Interviewer: The target is a bacterial carrier domain-containing protein: MKHEQLVREFFARNAASSLPEGQDGLDVYYLDAGLIDSFGIVTMISDFESALGITFTAEDMQSYEFQTVGGLIGILDRLAASSAA

The starting antibody Fv, numbered sequentially along each chain (H: heavy, L: light; target residues unprefixed), is: VH: QVQLVQSGAEVKKPGASVKVSCKASGYDFRLDEDHWVRQAPGQGLEWMGTIMAEVLLKNYAQKFQGRVSMTRDTSTSTVYMELSSLRYEDTAVYYCARQDLLSPTEPPGPSPSFLQYWGQGTLVTVSS VL: QSVLTQPASVSGSPGQSITISCTGTSSDVGYGNYVSWYQQHPGKAPKLMIYEDSKRPSGVSSRFSGSKSGNTASLTISGLQAEDEADYYCFSEARMDQYVFGGGTKLTVL

Designer: All structures and binding effects here are computed from a model of the interface, not measured.

Interviewer: Up, down or flat: binding after H:p.Leu56Gln/H:p.Leu102Arg?

Designer: Down, by prediction. H:Gln56 trades packing against Gln62 for a hydrogen bond to its backbone, while H:Arg102 loses the leucine's contact with Val42. That nonpolar spot probably suits leucine better than a charge.

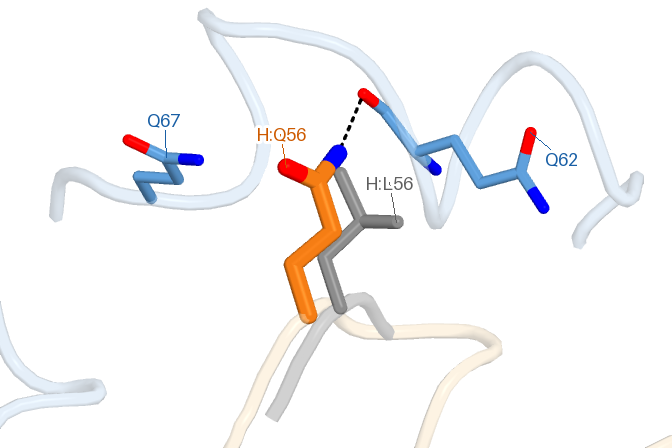
H:p.Leu56Gln near Gln62 and Gln67, with the old side chain gray, the new orange and target residues blue. The close-ups each come from a single predicted structure, whose polar contacts are dashed; a bond that most other predictions lack is treated as absent in the text.

Interviewer: Rate H:p.Glu54Val/L:p.Met96Thr: helps, hurts or neutral?

Designer: It hurts predicted binding badly. H:Val54 settles against Met61 and Gln62, but H:Leu56 leaves Gln62. L:Met96 lies along the loop from Gly34 to Asp37, whereas threonine, probably too short, reaches only Asp37.

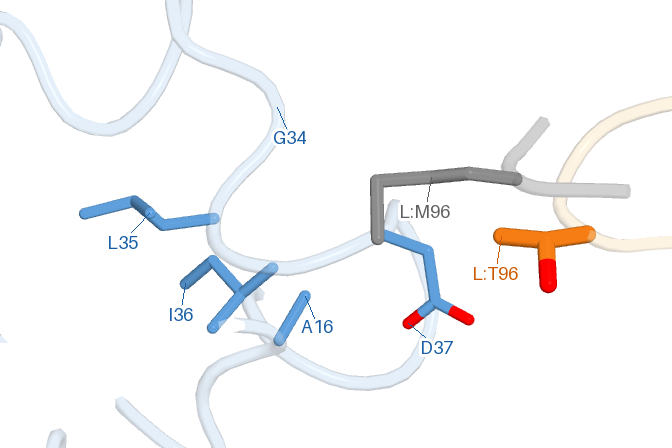
L:p.Met96Thr beside Gly34, Leu35, Ile36 and Asp37.

Interviewer: How does H:p.Pro110Trp/H:p.Pro112Val compare with the incumbent?

Designer: Its predicted affinity falls short. In CDR-H3, H:Trp110 keeps Val42 and Ser46 but loses Thr43, and H:Val112 still meets Phe39. Removing two prolines may also loosen the loop.

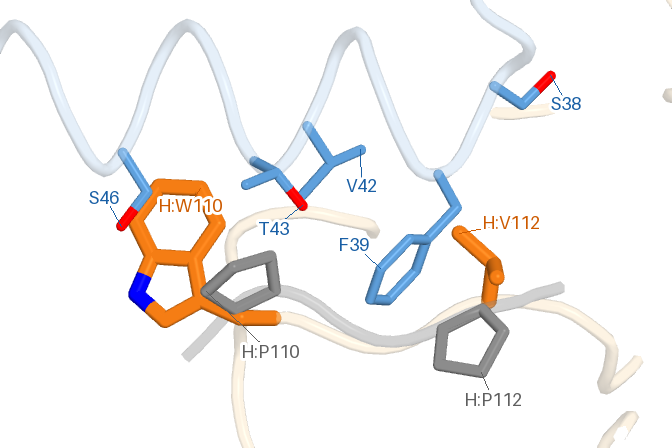
H:p.Pro110Trp/H:p.Pro112Val facing Phe39, Val42, Thr43 and Ser46.

Interviewer: Can H:p.Val55Phe/H:p.Ser111Met be regarded as beneficial?

Designer: No, it is predicted to be very detrimental. H:Phe55 adds Ile41 and Ile45 to the valine's Met61 and Phe66, and position H:111 only grazes Phe39 either way. H:Leu56 loses Gln62, so the ring may displace its CDR-H2 neighbor, but the contacts hardly explain so large a drop.

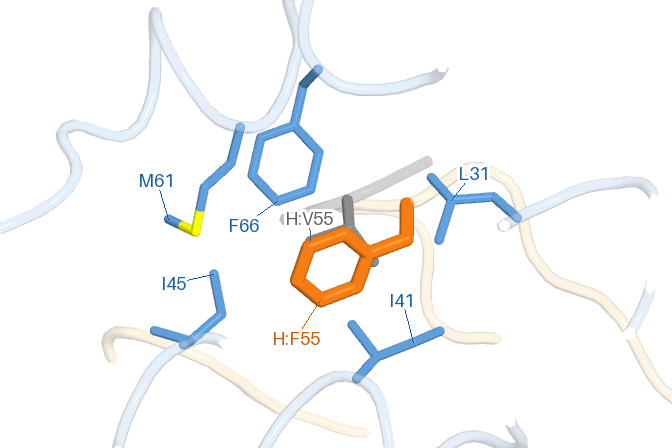
H:p.Val55Phe among Ile41, Ile45, Met61 and Phe66.

Interviewer: Up, down or flat after H:p.Ala53His/L:p.Glu93His?

Designer: Flat, in the model. The backbone of H:His53 hydrogen-bonds to Gln62, L:His93 replaces a like charge near Asp37 with packing, and L:Tyr31 bonds to Asp37. Perhaps offsetting this, H:Glu33 loses its bond to Ser38, and L:Met96 loses Gly34 and Ile36. The starting design remains the incumbent.

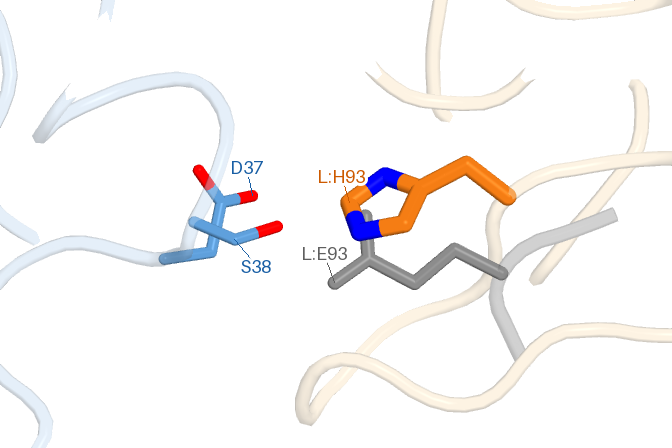
L:p.Glu93His near Asp37 and Ser38.

Interviewer: How would you rate H:p.Met52Phe/H:p.Pro112Arg?

Designer: It helps predicted binding, and both edits carry forward. Where methionine meets only Ser38, H:Phe52 also covers Ile41 and Val42, a nonpolar helical patch suited to a ring. H:Arg112 keeps the proline's Phe39 contact and adds a salt bridge to Asp37. Either edit could be responsible.

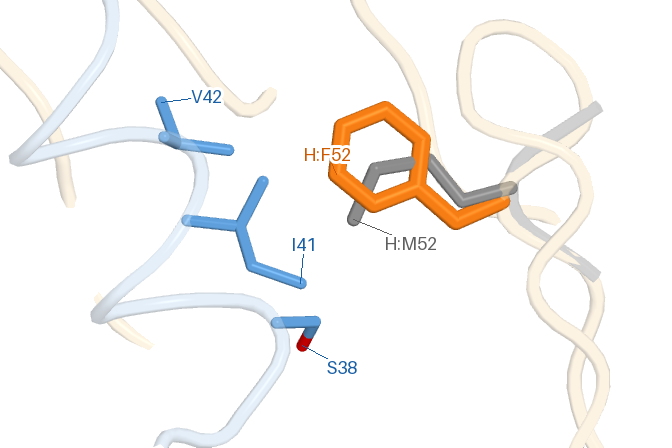
H:p.Met52Phe against Ser38, Ile41 and Val42.

Interviewer: Where does H:p.Leu102Thr/H:p.Arg112Asn stand against the new incumbent?

Designer: Far below it in predicted affinity, with no reliable pose from which to read new contacts. The edits remove the leucine on Val42 and the arginine on Asp37 and Phe39, which shorter polar residues plausibly cannot replace.

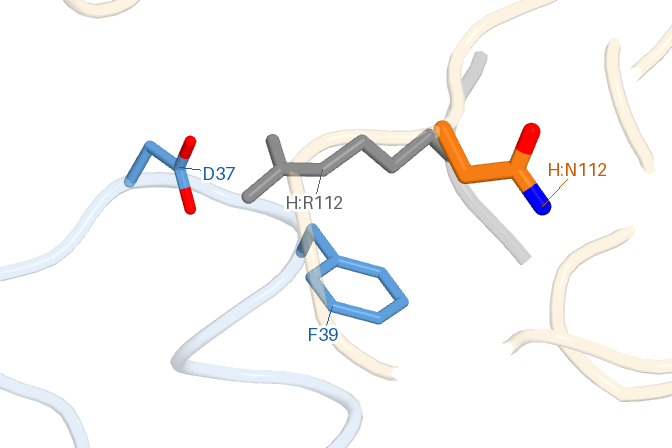
H:p.Arg112Asn near Asp37 and Phe39, with the variant overlaid on the incumbent's pose.

Interviewer: Is H:p.Pro110Thr/L:p.Asp97Phe beneficial?

Designer: No, the prediction is much worse. H:Pro110 spans Phe39, Val42, Thr43 and Ser46, while threonine only brushes Phe39. L:Phe97 removes a like charge near Asp37 and rests on Ile36, Asp37 and Ser38, but cannot make the aspartate's hydrogen bonds to Ser38's side chain and backbone. H:Leu57 also leaves Ser38.

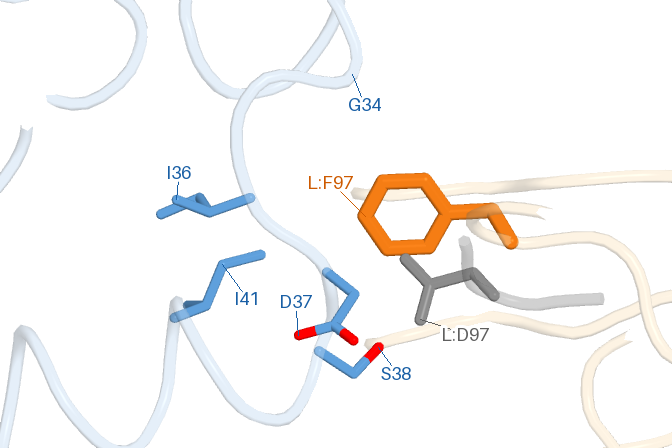
L:p.Asp97Phe beside Ile36, Asp37 and Ser38.

Interviewer: Which way does binding go after H:p.Leu31Phe/H:p.Glu33Leu?

Designer: Up, by prediction, so both CDR-H1 edits join the incumbent. H:Phe31 adds Val42 to the leucine's Ile45 and Met61, and H:Leu33 packs against Ser38 where glutamate hydrogen-bonds. Fuller nonpolar coverage, perhaps with one less charge to bury, seems to outweigh losing that bond, the H:Arg112 salt bridge and H:Leu57's contact with Ser38.

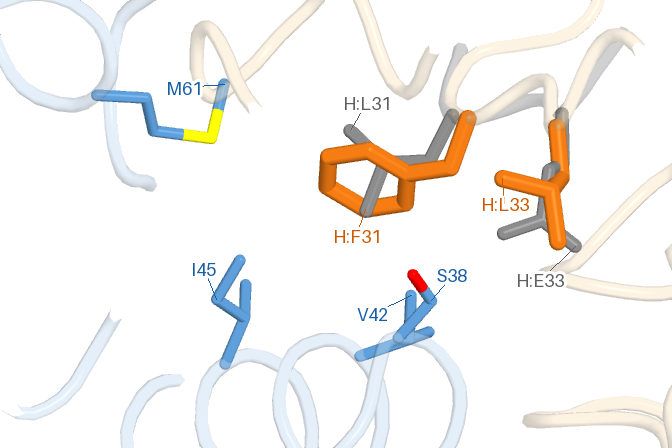
H:p.Leu31Phe/H:p.Glu33Leu against Ser38, Val42, Ile45 and Met61.

Interviewer: Does H:p.Leu57Lys/H:p.Ser113Gly help, hurt or do neither?

Designer: It hurts greatly in the model, which finds no dependable pose. H:Leu57 only skims the target's Leu31, Ser38 and Ile41, and H:Ser113 has no lasting contact, so contacts explain little. A charge near nonpolar residues, or a floppier CDR-H3, could be the cause.

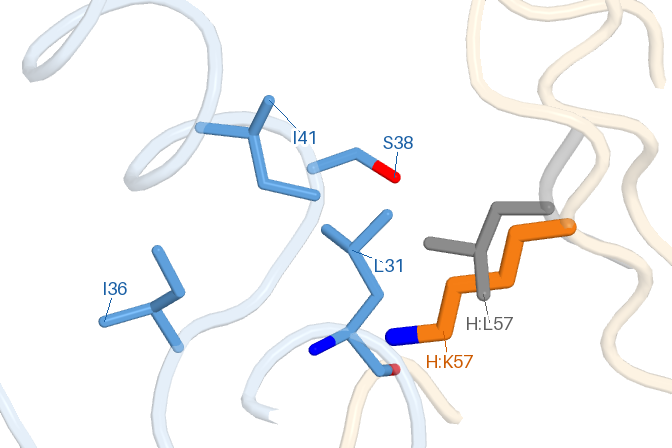
H:p.Leu57Lys near the target's Leu31, Ser38 and Ile41, overlaid on the incumbent's pose.

Interviewer: How does H:p.Leu33Lys/H:p.Ala53Gln compare?

Designer: Its computed affinity is lower. H:Lys33 keeps the packing on Ser38 and adds a hydrogen bond, but H:Gln53 loses the backbone bond to Gln62 that alanine makes in this incumbent. CDR-H3 contacts also shift: H:Leu101 gains Phe39 and H:Pro108 gains Val42, while H:Pro110 loses both, along with Thr43.

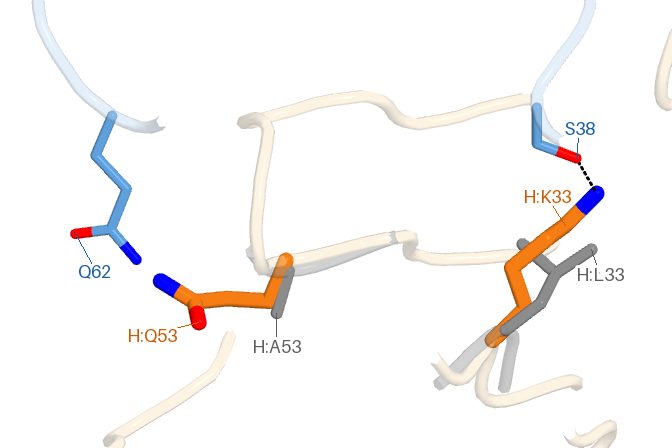
H:p.Leu33Lys/H:p.Ala53Gln beside Ser38 and Gln62.

Interviewer: Does engagement benefit from H:p.Glu54Gln/L:p.Glu93Tyr?

Designer: No, it is predicted to be inconsequential. Position H:54 stays at the fringe of Met61 and Gln62. L:Tyr93 swaps a like charge for a hydrogen bond to Asp37 and meets Phe39. Other contacts come and go, with H:Ala53 losing its Gln62 bond and H:Pro110 losing Val42 and Thr43, so gains and losses may cancel.

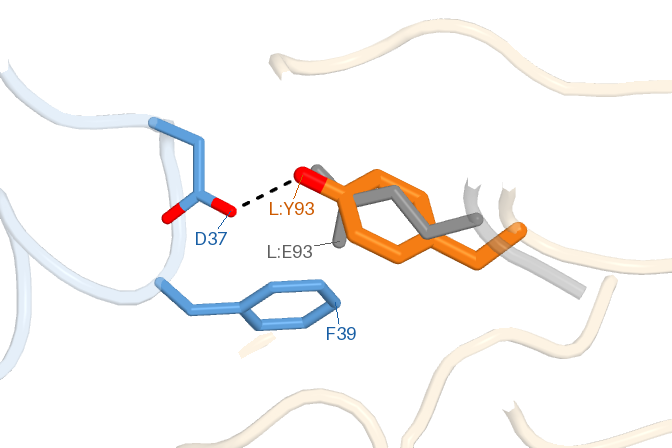
L:p.Glu93Tyr near Asp37 and Phe39.

Interviewer: Up, down or flat after H:p.Phe29Ser/H:p.Leu101Met?

Designer: Flat, as modelled, and the incumbent stays. Neither residue at H:29 steadily touches the target. H:Met101 keeps Val42 and adds Ser38, while H:Pro110 loses Ser46. Methionine appears to be a fair nonpolar substitute for leucine here.

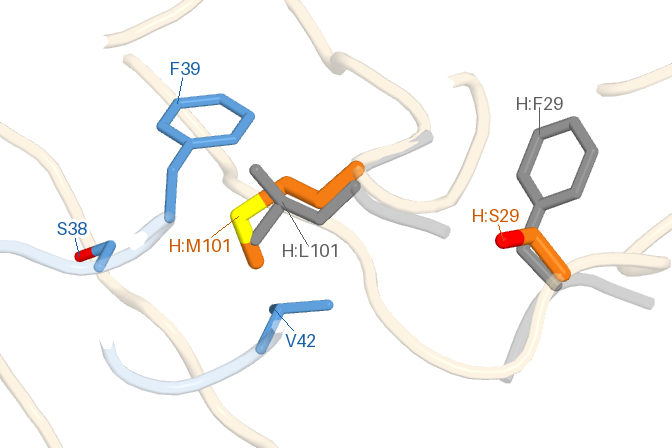
H:p.Phe29Ser/H:p.Leu101Met, with the target's Ser38, Phe39 and Val42.

Interviewer: Your rating of H:p.Arg30Lys/L:p.Asp97Phe?

Designer: It hurts predicted binding. H:Lys30 keeps the salt bridge to Glu49 but not arginine's hydrogen bond to the Phe56 backbone. L:Phe97 lies against Ser38 and Ile41, again without the aspartate's hydrogen bonds. A new bond from H:Ser113 to Ser38 apparently does not compensate.

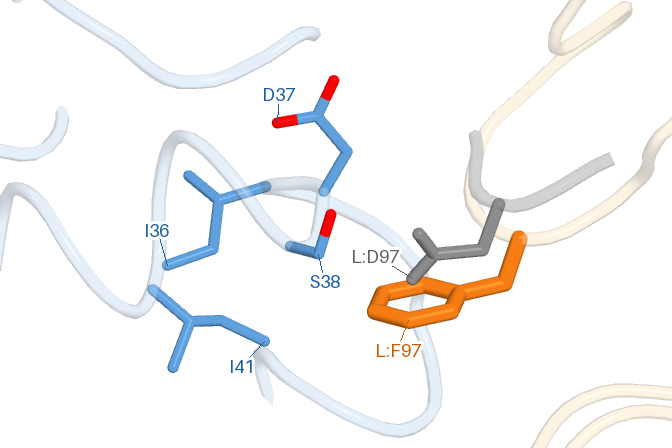
L:p.Asp97Phe near Asp37, Ser38 and Ile41.

Interviewer: And how does H:p.Phe31Pro/H:p.Ser111Phe compare with the incumbent?

Designer: It falls far short in predicted affinity. H:Pro31 gives up Val42, Ile45 and Met61, and neighboring H:Arg30 loses both Glu49 and Phe56, suggesting that proline reshapes CDR-H1. H:Phe111, like serine, only grazes Phe39.

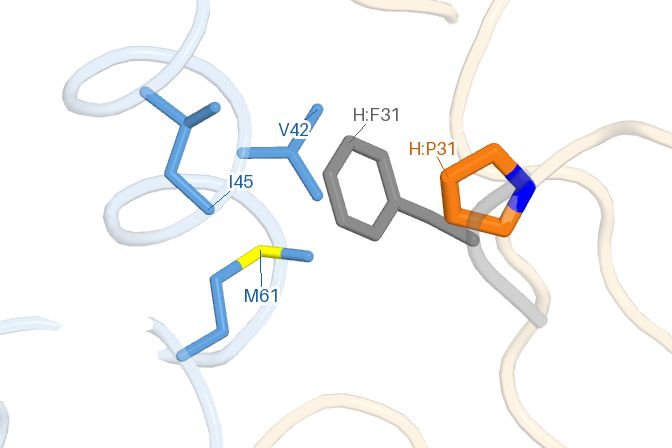
H:p.Phe31Pro opposite Val42, Ile45 and Met61.

Interviewer: Which design is best overall?

Designer: The one carrying H:p.Leu31Phe/H:p.Glu33Leu/H:p.Met52Phe/H:p.Pro112Arg. It has a confidently modelled interface and is predicted to bind far better than the start: VH: QVQLVQSGAEVKKPGASVKVSCKASGYDFRFDLDHWVRQAPGQGLEWMGTIFAEVLLKNYAQKFQGRVSMTRDTSTSTVYMELSSLRYEDTAVYYCARQDLLSPTEPPGPSRSFLQYWGQGTLVTVSS VL: QSVLTQPASVSGSPGQSITISCTGTSSDVGYGNYVSWYQQHPGKAPKLMIYEDSKRPSGVSSRFSGSKSGNTASLTISGLQAEDEADYYCFSEARMDQYVFGGGTKLTVL

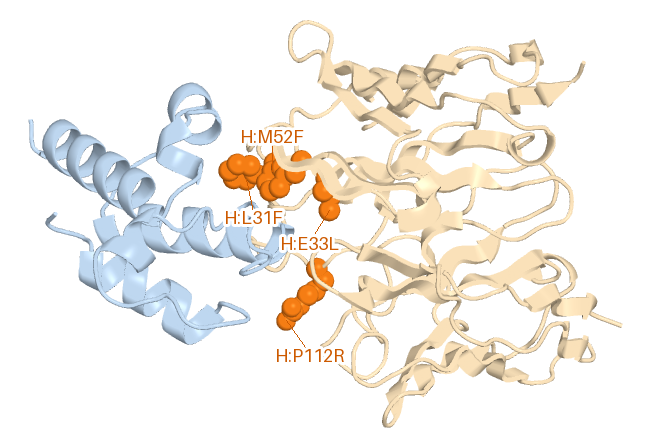
The final complex, with the target pale blue, the binder pale orange and the changed side chains as orange spheres.

Interviewer: What does this target want from a binder?

Designer: The predictions favor nonpolar coverage of the helical face from Ser38 to Ile45, extending to Met61 and Phe66. That means phenylalanines at H:31 and H:52, leucines at H:33 and H:102, leucine or methionine at H:101, a compact valine at H:55 and proline at H:110. Around the edges they favor H:Leu56 on Gln62, H:Arg112 on Phe39 and the long L:Met96 along the Gly34 loop. The polar anchors to keep are H:Arg30, on Glu49 and the Phe56 backbone, and L:Asp97, on Ser38.

They disfavor polar replacements for the leucines, proline at H:31, bulk at H:55 or H:111, and trading the anchors' hydrogen bonds for packing. Variants removing the like charge at L:93 show no net gain, and extra contacts alone do not ensure one. Because every variant pairs two edits, each single-position preference remains an inference.